# Side-chain edits to a minibinder against a Lysobacter secreted and surface protein

The target was a secreted and surface protein from Lysobacter, modelled with this sequence: MAPAGAMADSAARALPETAPKNLLEVAAAQGSFSIFCDSVERAGLTELLNGNGPFTAFIPIDAAFGKLPEGMLETLFRPENKSQLADVLYGHLVPKRKTVVEFERWDALKTVNGRNVAIQSVNKQVSFGTGKVMLPNIYSSNAVIHGIDRVNLPTN

The starting design was an 86-residue minibinder: SELEELQERELEVEELIRGYITFKRFLQRLVRLYKRLLREEPGGEKGAEYRMLIRRYTRYVRAKKEFIRAYKAELREVRRRIRALQ

A model of the two together, with the target as the first chain:
Amino acid sequence: MAPAGAMADSAARALPETAPKNLLEVAAAQGSFSIFCDSVERAGLTELLNGNGPFTAFIPIDAAFGKLPEGMLETLFRPENKSQLADVLYGHLVPKRKTVVEFERWDALKTVNGRNVAIQSVNKQVSFGTGKVMLPNIYSSNAVIHGIDRVNLPTN
Amino acid sequence: SELEELQERELEVEELIRGYITFKRFLQRLVRLYKRLLREEPGGEKGAEYRMLIRRYTRYVRAKKEFIRAYKAELREVRRRIRALQ
């Protein structure tokens, strides 16, 4: 069905008209982000990420969690470290929608936890902090997801 | 070039395989932990929680084994194509 005369141009070029599933539903369906989804639940961030956004989520793939120092993921998953886990997850969320093409214009992005994370583009490879973008531009209703190959940890 | 792209993909897939294997081993340690805890306290809310976590992480282990198998198959094909271009 073509848009009926209400549009400023002949096509809807700004954003995808619909993405039927939100960030968490899309991440769960990918199969690559199972521990991220589990981490969101553990940290109590489900309601935030079900919200309206917009977000850019640099989600570590499950293999990226395998690269963490031995024992670190176990430590973050302890109930007494819930706030530390939340801080790690916040460091992967940007409160704006950004696609991979847009990254060449920025040296850093401010994440939800208020910290700046470096963006690097070298030889057509884009990195967010220490993580290389492996799965770019996965769209959802409230976010754009970029799968990355390392977990960014807070520097404190 | 096609050769350079394949060589880059080869390195990526190798690293992905290592990461998934390490992550799978972490999941297997969690399953063993929760099985031990279940034997010590099989009833009540804690027993129910341990059974749920065992089921969840066992499912994750199975899924990661499939990922590893698929990436190993891709690695073989990438290496075959690299050899054909050399």

The site combined helices and loops of the target. The binder's first helix ran from target K132 and M134, across the stretch from D62 to K67, to L73 and E74. Its second helix lay against target G31, S32 and S34 and the charged residues D38, E41 and R42. Both helices reached target D62.

The effect of each edit, like each structure, was computed rather than measured. Every variant was made from the best design so far, called the working design, and compared with it.

## 1. K64→P

K64→P was predicted to reduce target engagement sharply relative to the starting design. In the second helix, binder K64 had packed against target D62, formed a salt bridge with it and donated a hydrogen bond to the backbone of G31. The variant could not be placed reliably on the target and was set aside. Proline both removes the charged amine and tends to disrupt helices, so either effect could have been responsible.

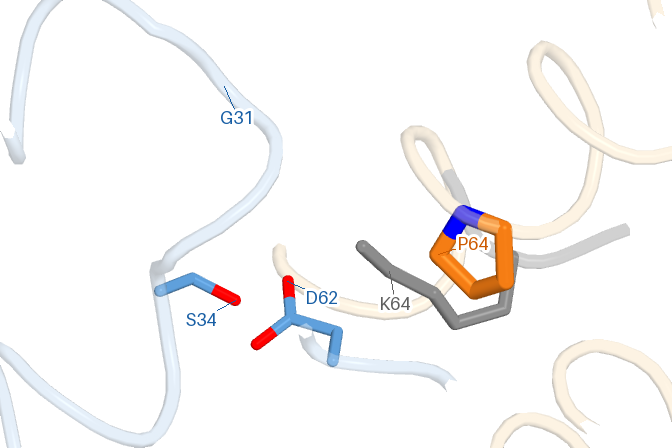
K64→P near target G31, S34 and D62, with the old side chain in gray, the new one in orange and target residues in blue. In every panel, a dashed line is a polar contact in that particular model; the text goes by what most predictions agree on, which may be fewer bonds.

## 2. G19→R

Here G19→R greatly lowered predicted binding. Binder G19, in the first helix, had only grazed target A63 and G66. Sparse contact at a glycine can signal a very close approach between backbones, which would leave little room for arginine. With no dependable model of the complex, crowding remained an inference, and glycine was retained.

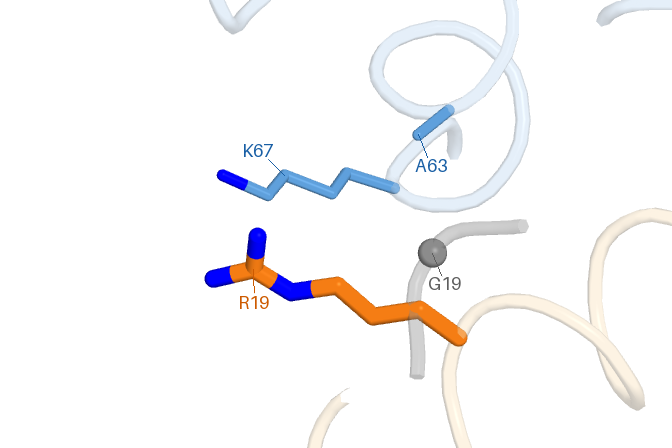
G19→R with target A63 and K67.

## 3. E8→D and E15→N

E8→D with E15→N was estimated to diminish binding severely. In the first helix, binder E8 had hydrogen-bonded to target Q125, while E15 had formed salt bridges with target K67 and R150, close to the acidic D149. Both edits shortened the side chain, and the second removed a charge, so these partners may have gone unsatisfied. The variant's position was uncertain, and neither edit was kept.

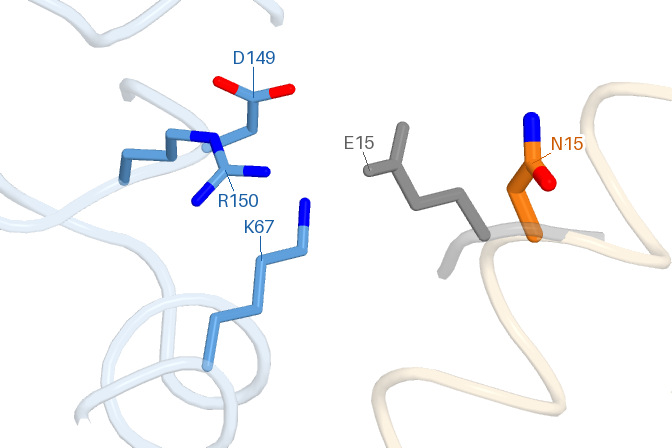
E15→N with target K67, D149 and R150.

## 4. G19→L and T22→Y

Computed binding with G19→L and T22→Y worsened. Binder T22 had rested on target G66, one helical turn from binder G19, so both edits added bulk opposite the same stretch of target backbone. This may have held the helices apart, although no trustworthy arrangement emerged to show it. The pair was not carried forward.

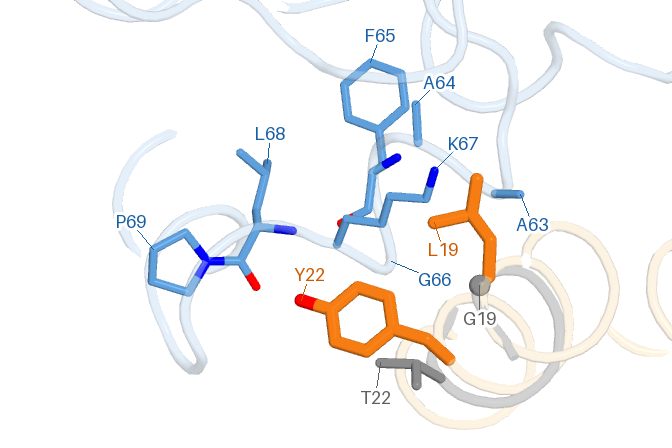
T22→Y and G19→L, overlaid on the earlier design's pose, with target A63 through P69.

## 5. Y20→F and Y57→R

The variant carrying Y20→F and Y57→R, modelled with the target, was seemingly a weaker binder. Binder Y20 had lain against target D62 and A63, and Y57 had hydrogen-bonded to target D38 and R42. Phenylalanine removed only a hydroxyl, whereas arginine replaced a ring with a positive charge that R42 might repel. The complex was too uncertain to apportion the loss, and the starting design remained the working design.

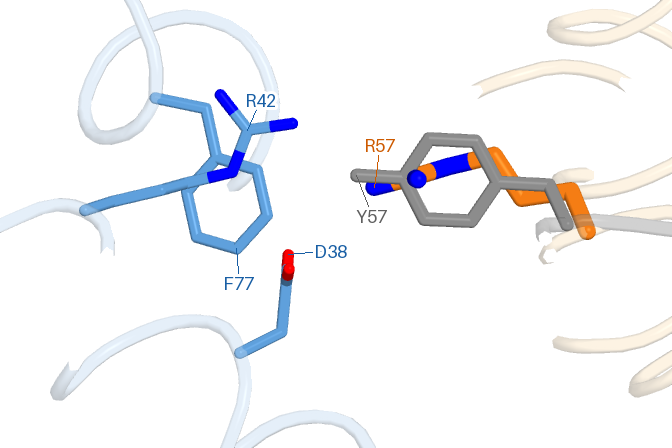
Y57→R, overlaid on the earlier design's pose, with target D38, R42 and F77.

## 6. T22→G

The predicted outcome of T22→G was a large gain in binding. Where threonine had pressed on target G66, binder G22 only brushed it. Elsewhere, binder E15 lost its packing on target K67 and its salt bridge with R150, but also its unfavorable proximity to D149. These contacts do not readily explain so large a gain. Glycine usually costs helix stability, but removing a branched side chain may have let the helix sit more comfortably against the target backbone. This variant became the working design.

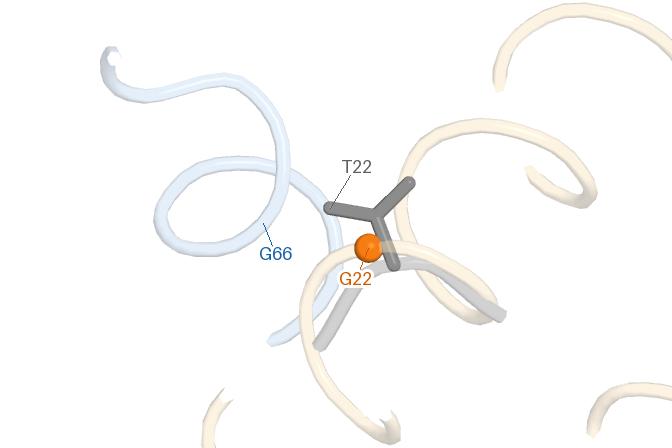
T22→G with target G66.

## 7. K64→Q

K64→Q left modelled target engagement far below that of the working design. Glutamine suits a helix and can donate hydrogen bonds, but it cannot reproduce the salt bridge from binder K64 to target D62. Although the variant found no convincing placement, the result suggested that lysine's charge or reach mattered beyond any effect on the helix. Lysine was retained.

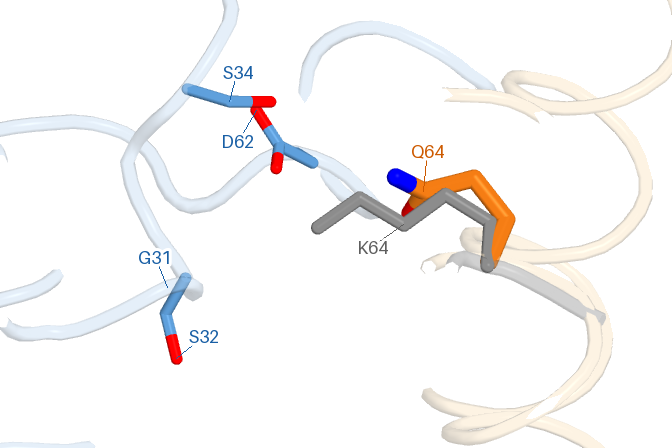
K64→Q, overlaid on the earlier design's pose, with target G31, S32, S34 and D62.

## 8. G22→N and K64→H

Here G22→N with K64→H lowered expected binding steeply. Asparagine put a side chain back opposite target G66, while histidine, shorter than lysine and mostly neutral, was poorly suited to linking target G31 and D62. Either could have contributed, and no reliable complex was available to distinguish them. Both edits were dropped.

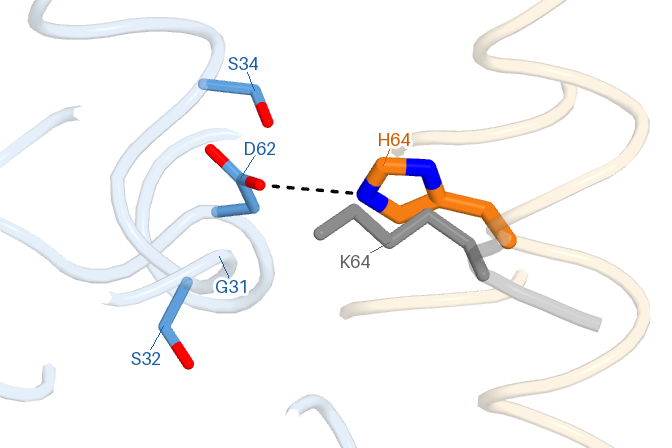
K64→H with target G31, S32, S34 and D62.

## 9. F67→M and Y71→A

F67→M with Y71→A was estimated to diminish binding greatly. In the working design's second helix, F67 had packed against target A4 and G31, and Y71 against target G5. Flat rings can cover the backbone exposed by such small residues, which flexible methionine and short alanine would probably do less well. The binding geometry was unresolved, and both aromatic residues stayed.

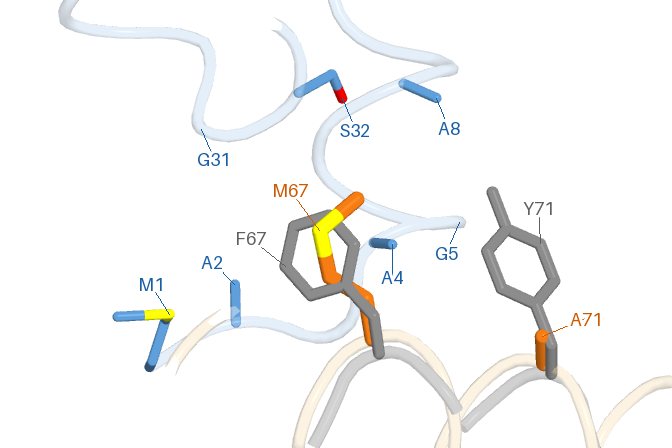
F67→M and Y71→A, overlaid on the earlier design's pose, with target residues including A4, G5, G31 and S32.

## 10. F23→L and K64→F

Predicted binding with F23→L and K64→F worsened greatly. In the first helix, binder L23 still touched target I35 and D62 but no longer reached F65. Binder F64 lay against D62 without lysine's salt bridge or its hydrogen bond to G31. The binder also shifted, its E15 gaining a salt bridge with target R150 and its L16 leaving M134. The lost polar bonds fitted the earlier results at position 64, but this pair did not isolate them, and it was set aside.

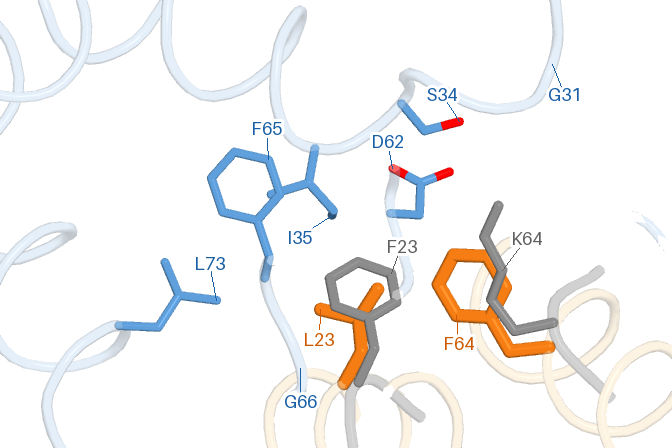
F23→L and K64→F with target residues including G31, I35, D62 and F65.

## 11. Y57→W

Modelled in complex with the target, the Y57→W variant seemed about as good a binder as the working design. Tryptophan preserved the packing and hydrogen bond to target D38 but lost the bond to R42, consistent with an indole NH that can donate but not accept. Binder E15 and R29 gained packing on target K67 and E74, respectively, while E15 again neared D149. These changes may have balanced out, and tyrosine was kept.

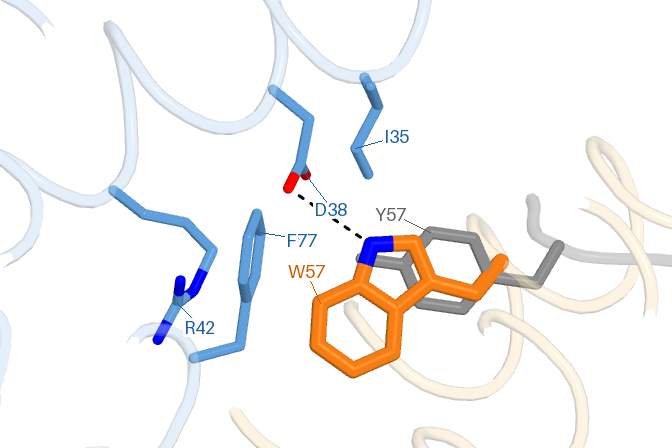
Y57→W with target I35, D38, R42 and F77.

## 12. G19→L

The computed outcome of G19→L alone was a large loss of binding. Binder G19 had made glancing contact with target A63, G66 and K67, and the variant had no well-defined position. Since a hydrophobic side chain fared poorly, as a charged one had, size was the likeliest common cause. The working design kept its glycine.

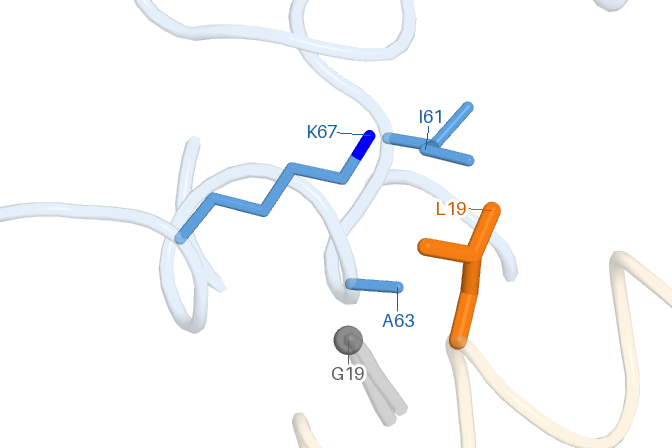
G19→L with target I61, A63 and K67.

## 13. E12→R

E12→R reduced predicted target engagement relative to the working design. Arginine at this first-helix position still packed on target M134, but the salt bridge with target K132 disappeared. Placing a positive charge near that lysine plausibly outweighed the packing that binder E15 gained on target K67. The edit was not adopted.

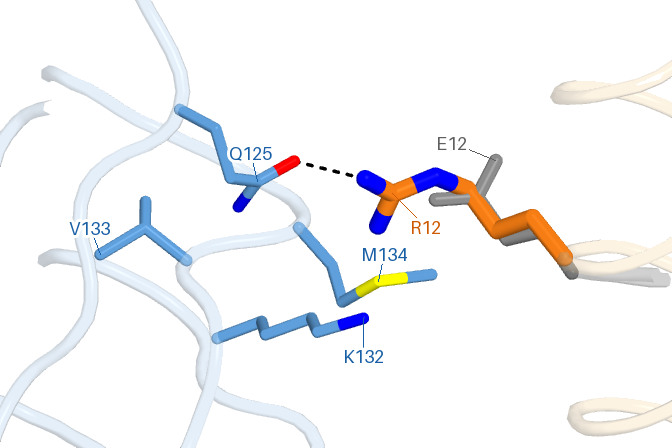
E12→R with target Q125, K132, V133 and M134.

## 14. Y20→W

Here Y20→W lowered modelled binding by a wide margin. Binder Y20 had fitted against target D62 and A63, next to the close approach at binder G19. The wider indole may not have fitted there, although the complex was too uncertain to confirm a clash. Tyrosine remained in place.

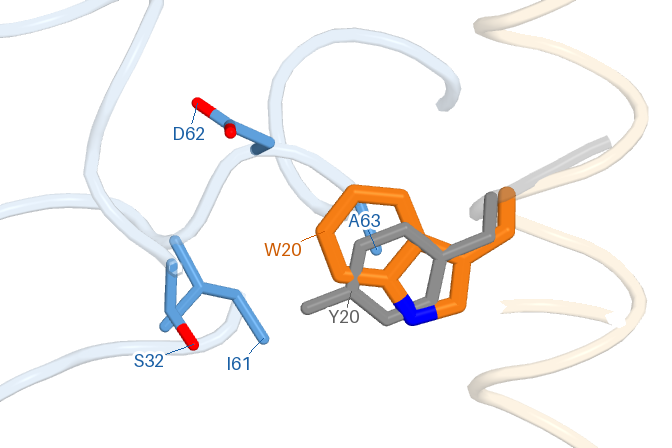
Y20→W with target S32, I61, D62 and A63.

## 15. F23→L and A63→S

F23→L with A63→S was estimated to boost binding. Binder L23 again kept its contacts with target I35 and D62 and gave up F65, while binder position 63 made no persistent contact as either alanine or serine. Binder E15 regained its packing on target K67 and its salt bridge with R150, and binder L30 reached target F77. The smaller leucine may have let the first helix settle, but an indirect contribution from serine could not be excluded. Both edits joined T22→G in the working design.

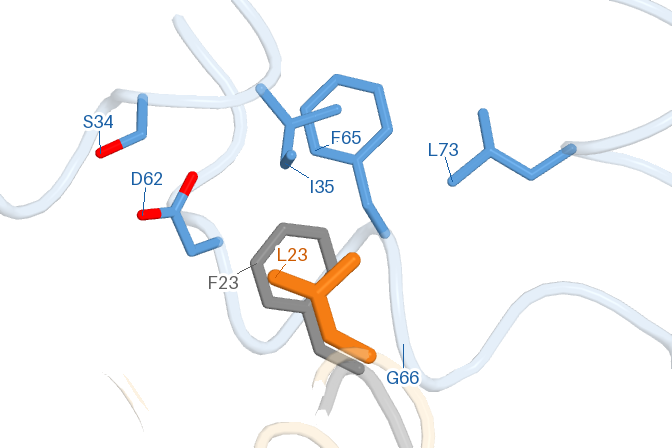
F23→L with target residues including I35, D62 and F65.

## 16. G19→A and Y60→W

Expected binding with G19→A and Y60→W worsened sharply. Binder A19 packed on target A63 and G66, and W60 extended the second-helix contact with target S34 to I35 and D38. However, binder E12 and L16 both left target M134, and Y20 lost its packing on target D62. Added bulk at either position may have levered the first helix away, trading local contact for losses elsewhere. Neither edit was kept.

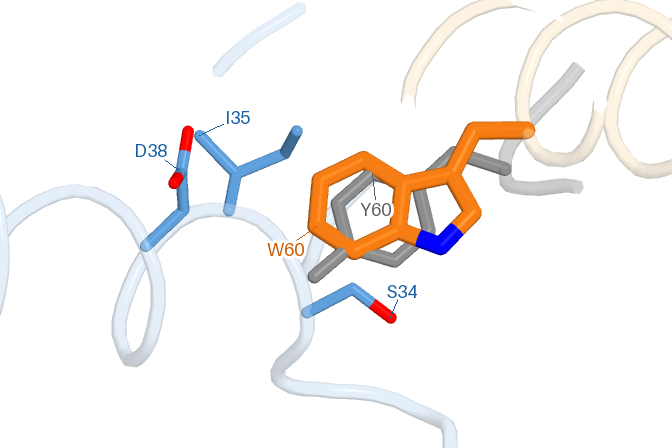
Y60→W with target S34, I35 and D38.

## 17. L11→R

The L11→R variant, as modelled, was seemingly little different as a binder. Neither side chain at this first-helix position engaged the target consistently, which probably explained the tolerance. Binder E15 lost its salt bridge with target R150 and L16 its packing on target M134, at no evident cost. The working design was unchanged.

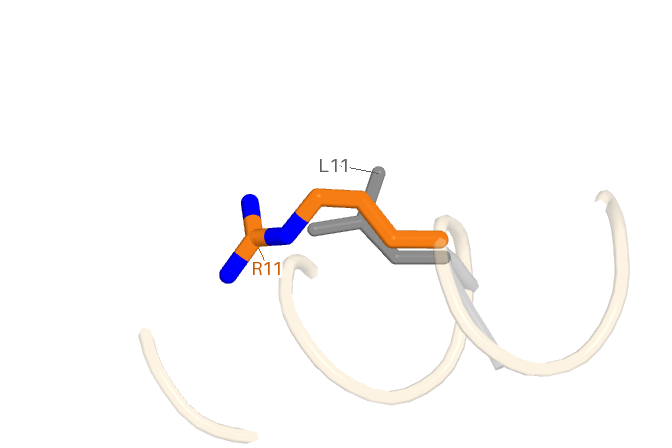
L11→R, with no target residue near enough to be drawn.

## 18. K64→F and E66→R

The predicted outcome of K64→F with E66→R was a large loss of binding. Binder F64 still touched target D62 but lacked the salt bridge and the hydrogen bonds to target G31 and S34 that lysine made in this working design. Binder position 66 had no lasting contact before or after. Binder L27 gained target I35, whereas E15, L16 and L30 lost their packing on target K67, M134 and F77, respectively. Removal of lysine was the likelier cause, given the single edits at position 64, and the pair was discarded.

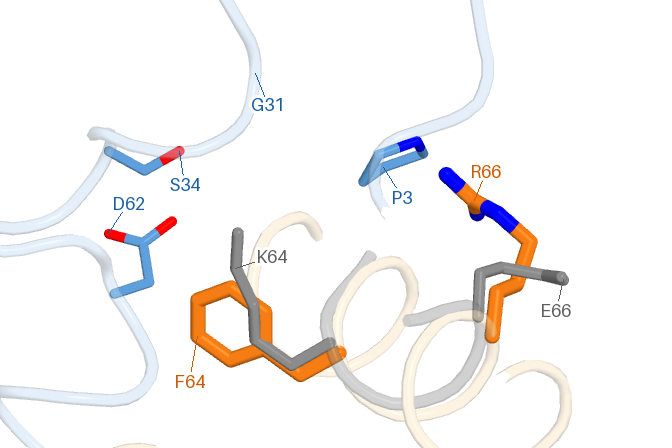
K64→F and E66→R with target P3, G31, S34 and D62.

## The final design and the preferences of the site

The best design overall was variant 15, which carried T22→G, F23→L and A63→S. It had a confidently modelled interface and was predicted to bind far better than the starting design.

Its sequence was: SELEELQERELEVEELIRGYIGLKRFLQRLVRLYKRLLREEPGGEKGAEYRMLIRRYTRYVRSKKEFIRAYKAELREVRRRIRALQ

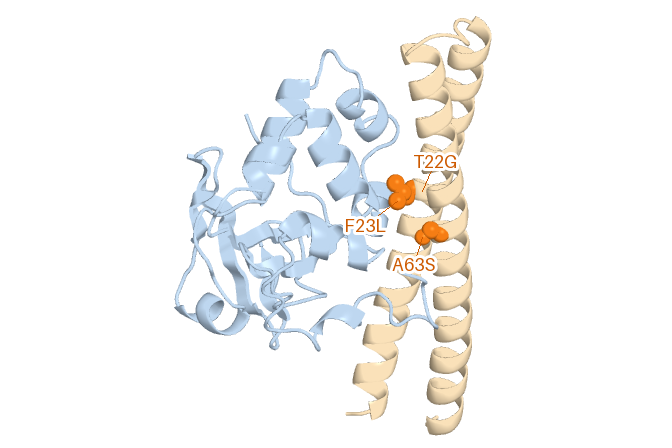
The whole final complex, with the target in pale blue, the binder in pale orange and side chains that differ from the start as orange spheres.

The predictions favored glycine at binder positions 19 and 22, where the first helix crossed target G66, and lysine at position 64, where one side chain linked target D62, G31 and S34. Every variant that replaced G19 or K64 fared worse. Around these positions, they favored tyrosine over tryptophan at 20 and leucine at 23, the latter in combination with serine at 63. Retaining binder Y60, F67 and Y71 was supported only by paired edits.

Toward the edges of the site, the predictions favored complementary polar groups. Glutamate was preferred to arginine at binder position 12, although its salt bridge with target K132 was absent from the final model. Binder E15 paired with target K67 and R150, and the unedited R29 and R56 faced target E74 and the D38 and E41 pair, respectively. Position 57 accepted either tyrosine or tryptophan, both able to hydrogen-bond to target D38. The changes to avoid, on this computed evidence, were added bulk where the helices approached most closely, charge reversal near target K132 and, most consistently, loss of the lysine beside target D62.